# Side-chain changes in a minibinder against a Legionella hydrogenase expression/formation protein

The target was a hydrogenase expression/formation protein from Legionella, possibly a single domain of it.

Target sequence: MNDIRVLGIGSPFGDDQVGWHVVNLLKQQIGPDSGQLLITACDRPGTRILELMRSADKVFLIDAVMTGAPAGTLHYLKNEEIISFTNGLSTHGIGIIDAIEIGKALNELPKQIILYGIEIENVSKDFKLSKTLRRSIEETVDGLVKEIHDLLKIPK

Starting minibinder sequence: PTEEEKLIRRFSRIALLRANGLVEYTKEDAAFTFDLFMRFLKKVGLKPDDTPEIREIYEILDRLKQ

This is the structural model for those sequences.
């Protein structure tokens, strides 16, 4: 496993920042990017998420979702489960589901994709993240740290 | 609907959202989506002129990348 990417998807407004907050906290805990690991925030990439995933061995996507579940609910979805999760997803305009379905049809998806979907309450016009998301962000970061450490085990 | 028809509808949705100013995009975004659409058509054995729907999607996506 030589090319691992963590892509925090979001925007500067309200709870739509949640993916950005996850990757910012993750960077603080894991440290700087390396030749094996890229951690970055993405401003609503649309279909260009396929370009960001190109040739990676494993991609972690972190995104806000609105399915009707309580805010802070965590969804963990692997590969084809992401596509089956299409009902109830509401991302602003062109979402990652559109891109993933196109990428699957073109056989251009990485072999391993994980979506950490974090349920949000609303998308506000202000810059404040809801306090109710703090635990969900921390739990997502903890999960990512564990998975990344398992993937990047340093030989003694 | 078939997987092919589903994807045609996704490209149509993307084209219309951008053309109507409902989502922001860059020229790089538009060029990338046009390339995806052309590769999709080639994979499924279709051409831009095969149906009015496909032609309309092609014309919108081509215009947006310019």
């Amino acid at each position: 496993m030589n090319d691992i990417r963590v892509l925090g998807i979001g925007s500067p407004f309200g709870d739509d920042q949640v993916g950005w907050h996850v990757v910012n906290l993750l960077k603080q805990q894991i440290g700087p990017d390396s030749g094996q690991l890229l951690i970055t925030a993405c401003d609503r990439p649309g279909t260009r998420i396929l370009e960001l995933m190109r040739s990676a061995d494993k991609v972690f996507l972190i995104d806000a979702v609105m399915t009707g579940a309580p805010a802070g609910t965590l969804h963990y979805l692997k590969n084809e489960e992401i596509i089956s999760f299409t009902n109830g997803l509401s991302t602003h305009g062109i979402g990652i589901i559109d891109a993933i379905e196109i990428g699957k049809a073109l056989n251009e998806l990485p072999k391993q994709i994980i979506l950490y979907g974090i349920e949000i309450e609303n998308v506000s016009k202000d810059f404040k993240l809801s306090k109710t998301l703090r635990r969900s962000i921390e739990e997502t970061v903890d999960g990512l740290v564990k998975e990344i450490h398992d993937l990047l085990k340093i030989p003694k | 609907p078939t997987e092919e028809e589903k994807l045609i509808r996704r490209f149509s949705r993307i084209a219309l959202l951008r053309a109507n100013g409902l989502v922001e995009y860059t020229k790089e975004d538009a060029a990338f989506t046009f390339d995806l659409f052309m590769r999709f058509l080639k994979k499924v054995g279709l051409k831009p002129d095969d149906t009015p729907e496909i032609r309309e999607i092609y014309e919108i996506l081509d215009r947006l990348k310019q």

All structures and binding effects described here were computed, and none was measured.

## The contact face of helices 1 and 2

Design 1 introduced F11D+L36M into the starting binder, the initial parent. Binder Phe11, in helix 1, had rested against target Ile102, and binder Leu36, in helix 2, against target Thr47, Leu50 and Ile102. Predicted affinity fell sharply. No reliable model of the complex emerged, so the new contacts were unknown. Burying a carboxylate beside an isoleucine was plausibly costly, but the two changes could not be separated.

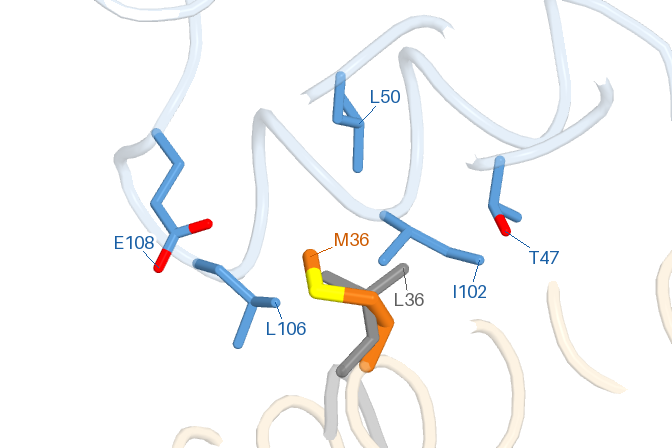
L36M near target Thr47, Leu50 and Ile102, with the old side chain in gray, the new one in orange and target residues in blue. Throughout, dashed lines are the polar contacts of just the one model drawn; some don't hold up in repeat predictions, and the text doesn't count them.

Design 2 carried R10Y+R18A, both in helix 1. Binder Arg10 had formed salt bridges with target Asp98 and Glu101, while binder Arg18 lay against target Ile94. The pair came out far behind the parent in the prediction, and the binder could not be placed with certainty. Lost charge pairing and lost cover over Ile94 could each have contributed.

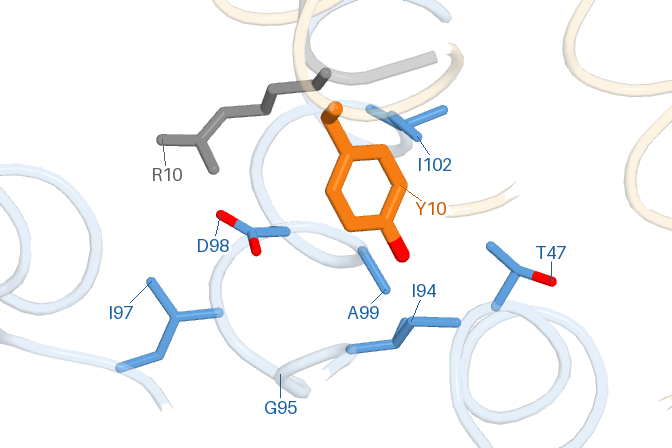
R10Y, with target Ile94, Ile97, Asp98 and Ile102.

In design 3, I14M replaced a helix 1 isoleucine that touched target Ile94. Predicted binding was weaker, and the bound arrangement was uncertain. Both side chains are hydrophobic, so the site may have preferred the compact, branched isoleucine to a flexible methionine.

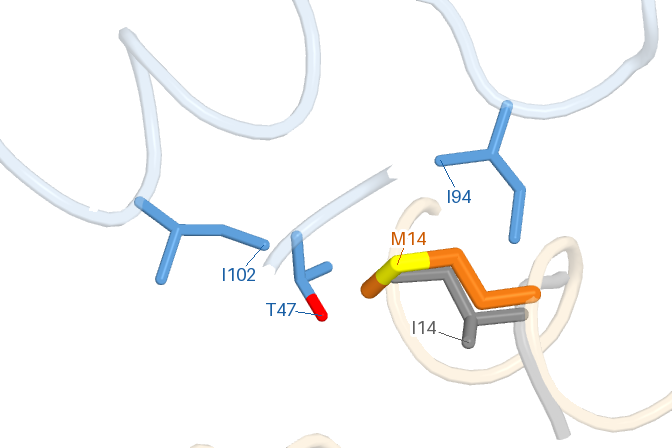
I14M beside target Thr47, Ile94 and Ile102.

Design 4 combined F11W+F40L. Binder Phe11 had contacted target Ile102, whereas binder Phe40, in helix 2, only grazed target Leu106. The combination was predicted to be severely damaging and gave no dependable structure. The larger indole may have crowded the surface around Ile102, although a cost from F40L could not be excluded.

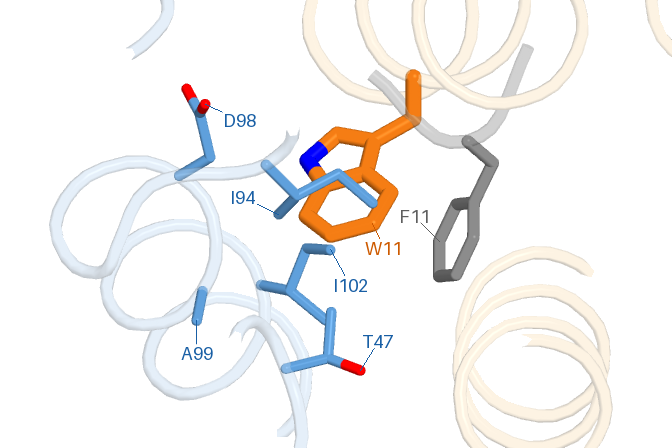
F11W, with target Ile94, Asp98 and Ile102.

Design 5 made the change D29G in helix 2, where the aspartate had lain against target Arg48 and formed a salt bridge with it. Predicted binding was reduced, with no trustworthy placement of the binder. Glycine offers no side chain to the target and tends to destabilize helices, either of which could have accounted for the loss.

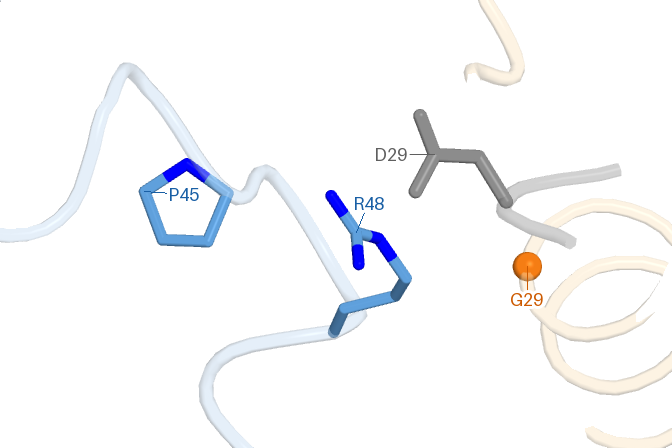
D29G near target Pro45 and Arg48.

In design 6, F32W enlarged a helix 2 ring that sat among target Thr47, Arg48, Leu50 and Glu51. Predicted affinity fell steeply. The new contacts could not be assigned, but a site enclosed by these residues probably had too little room for tryptophan.

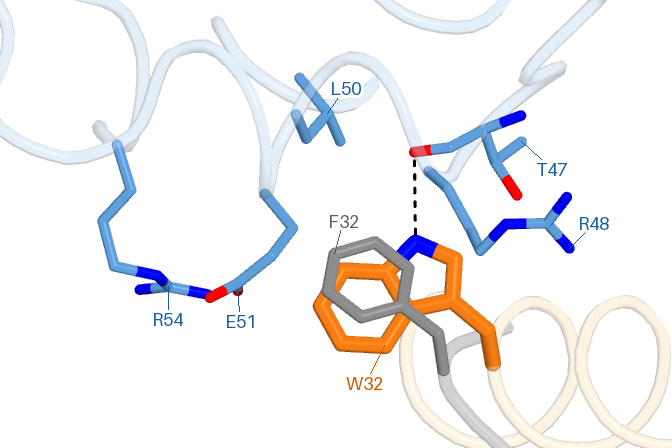
F32W among target Thr47, Arg48, Leu50 and Glu51.

Design 7, E28Q, neutralized a helix 2 glutamate that had only marginal contact with target Arg48. It came out behind in the prediction and lacked a well-defined binding mode. So slight an original contact did not explain the result.

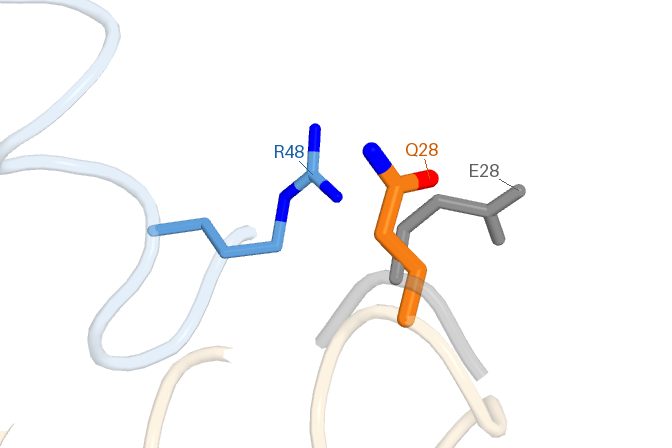
E28Q and target Arg48.

Design 8 carried F11M alone, exchanging the binder ring next to target Ile102 for a flexible thioether chain. Predicted binding was much weaker, and the complex was not modelled reliably. Together with the aspartate and tryptophan designs, this suggested that position 11 depended on the size and shape of phenylalanine as well as its hydrophobicity.

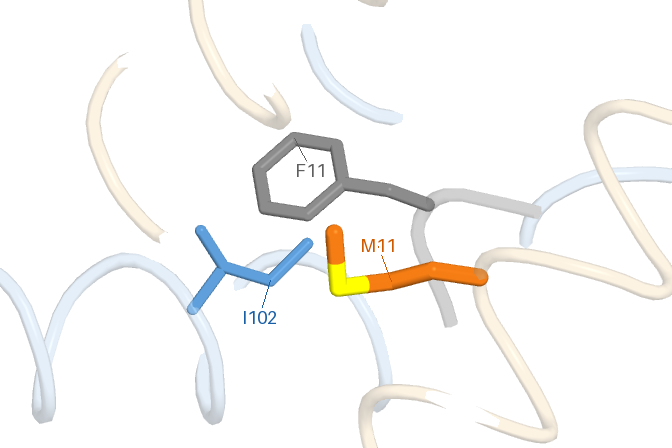
F11M next to target Ile102.

In design 9, L36F put an aromatic ring where the binder's leucine had met target Thr47, Leu50 and Ile102. The change was predicted to be highly damaging and left the binder's position unresolved. A rigid, bulkier ring probably fitted poorly where the branched leucine had nestled.

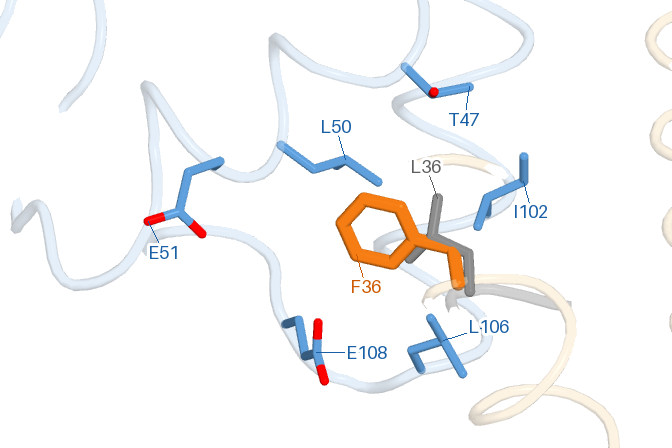
L36F, with target Thr47, Leu50, Ile102 and Leu106.

Design 10, R10E, reversed the charge of the binder residue that paired with target Asp98 and Glu101. Predicted binding was greatly reduced. No credible complex was obtained, but the loss of the positive charge, shared with design 2, was a likely cause, perhaps compounded here by repulsion between carboxylates. The starting sequence remained the parent.

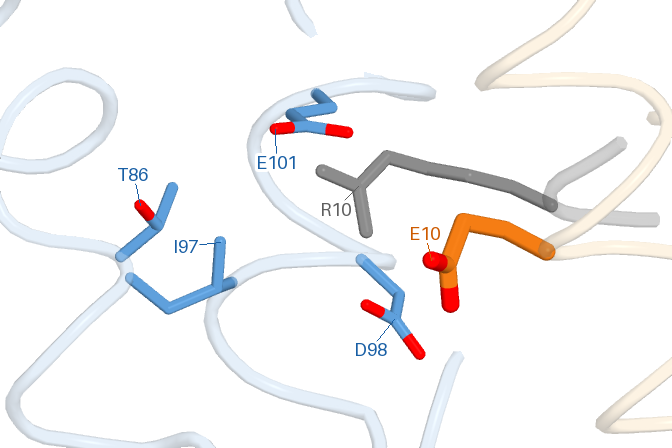
R10E near target Ile97, Asp98 and Glu101.

## Helix 3 and the far end of helix 2

Design 11 introduced I57T in helix 3, where the isoleucine had no persistent contact with the target. Predicted affinity rose sharply, and this design became the parent. Thr57 made no lasting contact either. Elsewhere, binder Val23 came to rest on target Ile94, and binder Arg10 lost its close packing against target Asp98. The smaller, more polar residue may have altered how the binder's helices settled together, but the contacts did not account for so large a gain.

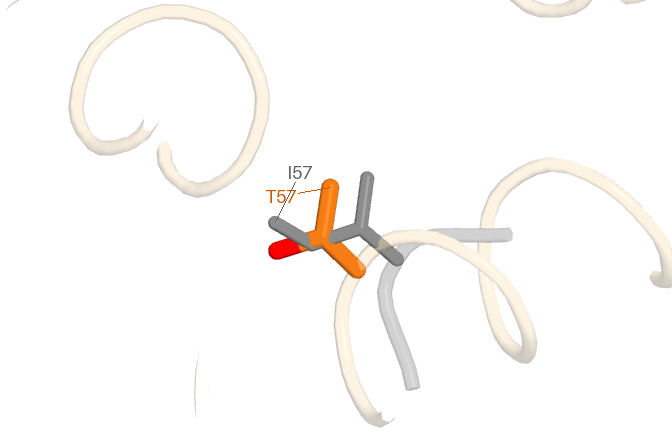
I57T, with no target residue near enough to be drawn.

Design 12 added F40Y+K42E in helix 2. In the new parent, binder Phe40 lay against target Ala105, and binder Lys42 had no consistent partner on the target. Predicted binding was improved, and both changes were carried forward. Tyr40 reached target Leu106 as well as Ala105, while Glu42 remained without a stable contact. Broader coverage of this nonpolar patch may have helped, as may the altered surface charge, since neither change was tested alone.

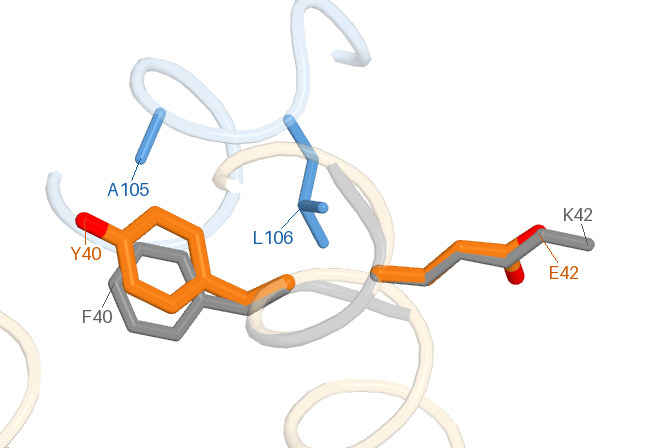
F40Y+K42E, with target Ala105 and Leu106.

## Around target Ile94 and Arg48

In design 13, R18M replaced the helix 1 arginine lying against target Ile94. This design came out ahead in the prediction and became the parent. Met18 kept the Ile94 contact, binder Ile14 now reached target Asp98, and binder Val23 reached target Gly93. Binder Lys43 exchanged its packing against target Ala105 for a hydrogen bond to that residue's backbone. Methionine probably suited Ile94 because it supplied a long nonpolar chain without holding a charge against a hydrophobic surface.

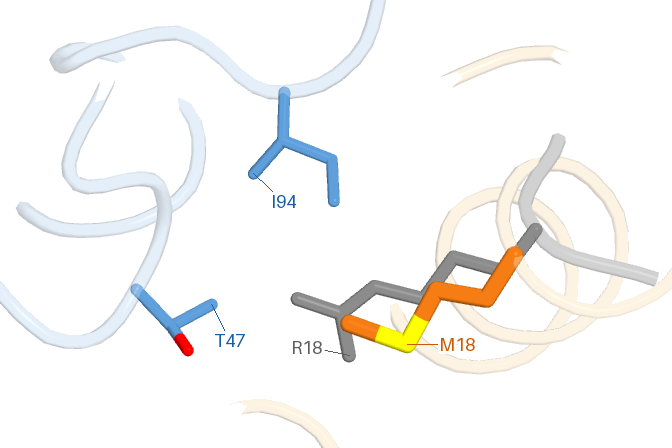
R18M near target Thr47 and Ile94.

Design 14 carried V23T+R39N. Binder Val23, in a loop, had touched target Gly93 and Ile94. Binder Arg39, in helix 2, had lain along target Leu106 and formed a salt bridge with target Glu108, though close to the like charge of target Arg54. Predicted binding was weaker, and the parent was kept. Thr23 retained only the Ile94 contact, and Asn39 lost the salt bridge and scarcely reached Leu106. These losses apparently outweighed any relief of repulsion, but the share of each change was unknown.

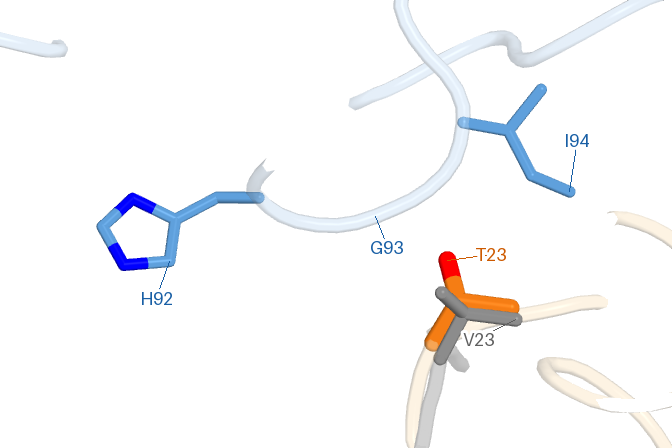
V23T beside target His92, Gly93 and Ile94.

Design 15, D29F, placed a phenyl ring at the helix 2 position whose aspartate paired with target Arg48. Predicted binding was essentially unchanged, and the change was not retained. Phe29 spread across target Gly46, Thr47, Arg48 and Ile94. The salt bridge disappeared, as did the contact of binder Met18 with Ile94 and the hydrogen bond from binder Lys43 to target Ala105. The new packing seemed roughly to offset these losses, a compensation that glycine could not have offered.

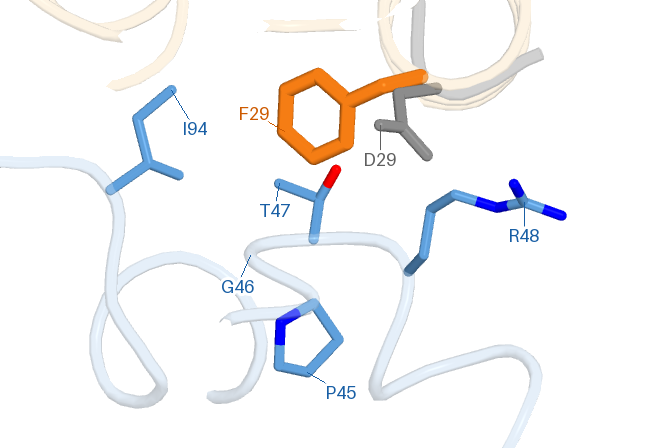
D29F, with target Gly46, Thr47, Arg48 and Ile94.

In design 16, D29W replaced the same salt-bridging aspartate with a larger ring system. Predicted affinity fell, so the parent stood. Trp29 touched target Gly46, Arg48 and Ile94 and hydrogen-bonded to target Thr47. However, binder Met18 again lost contact with Ile94, and binder Ile14 no longer met target Asp98. The bulkier indole may have disturbed the seating of helix 1 by more than its own contacts repaid.

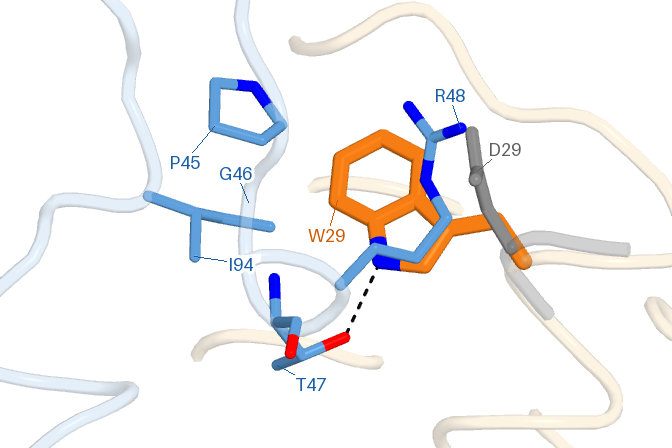
D29W among target Gly46, Thr47, Arg48 and Ile94.

Design 17, E28A, shortened the helix 2 glutamate that brushed target Arg48. The change was predicted to be tolerated, with no clear gain, and was not adopted. Ala28 made similarly faint contact, which suggested that the charge was dispensable in this parent. The contacts did not explain the contrast with E28Q, which had been made in the starting sequence.

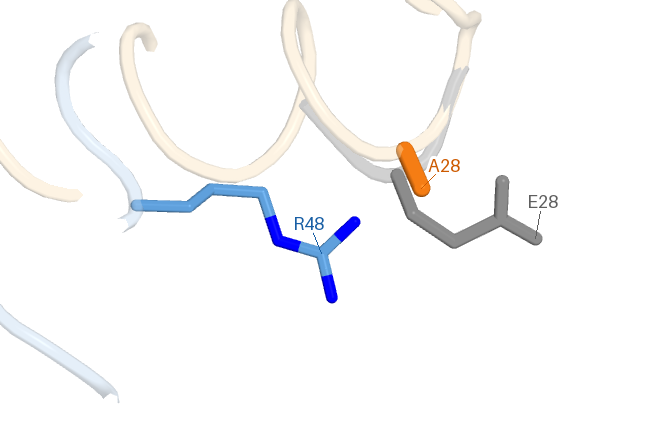
E28A and target Arg48.

## The interface as a whole

The best binder was design 13, which carried R18M+F40Y+K42E+I57T. Its predicted binding was far stronger than that of the starting sequence, and its interface was modelled with confidence.

Final minibinder sequence: PTEEEKLIRRFSRIALLMANGLVEYTKEDAAFTFDLFMRYLEKVGLKPDDTPEIRETYEILDRLKQ

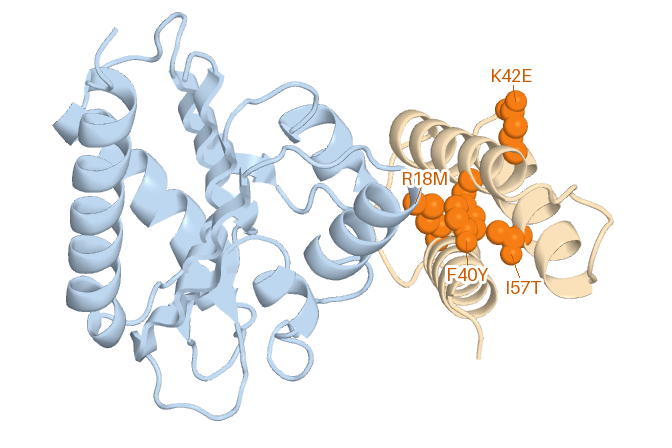
The final complex, with the target in pale blue, the binder in pale orange and the side chains changed by R18M+F40Y+K42E+I57T as orange spheres.

The predictions favored a closely fitted hydrophobic center, with binder Phe11 against target Ile102, binder Phe32 among target Thr47, Arg48, Leu50 and Glu51, and binder Leu36 between them. Even nonpolar replacements at these positions were strongly disfavored, and isoleucine was preferred to methionine at binder position 14. Around target Gly93 and Ile94, the favored surface was uncharged and nonpolar, formed by binder Ile14, Leu17, Met18 and Val23. Binder Tyr40 covered target Ala105 and Leu106, although its benefit was not separated from that of Glu42.

Around this center, the predictions favored complementary charges: binder Arg10 and Arg13 with target Asp98, binder Arg39 with target Glu108, and binder Asp29 with target Arg48. Phenylalanine served about as well at position 29, and position 28 accepted alanine. Binder Leu7, Thr33 and Lys43 also contacted the target but, like Arg13 and Leu17, were never varied. Away from the contact surface, threonine was strongly preferred to isoleucine at binder position 57.

The predictions argued against resizing or reshaping the central hydrophobic side chains, putting an acid at binder position 10, placing glycine or tryptophan at position 29, and making position 23 polar while shortening position 39.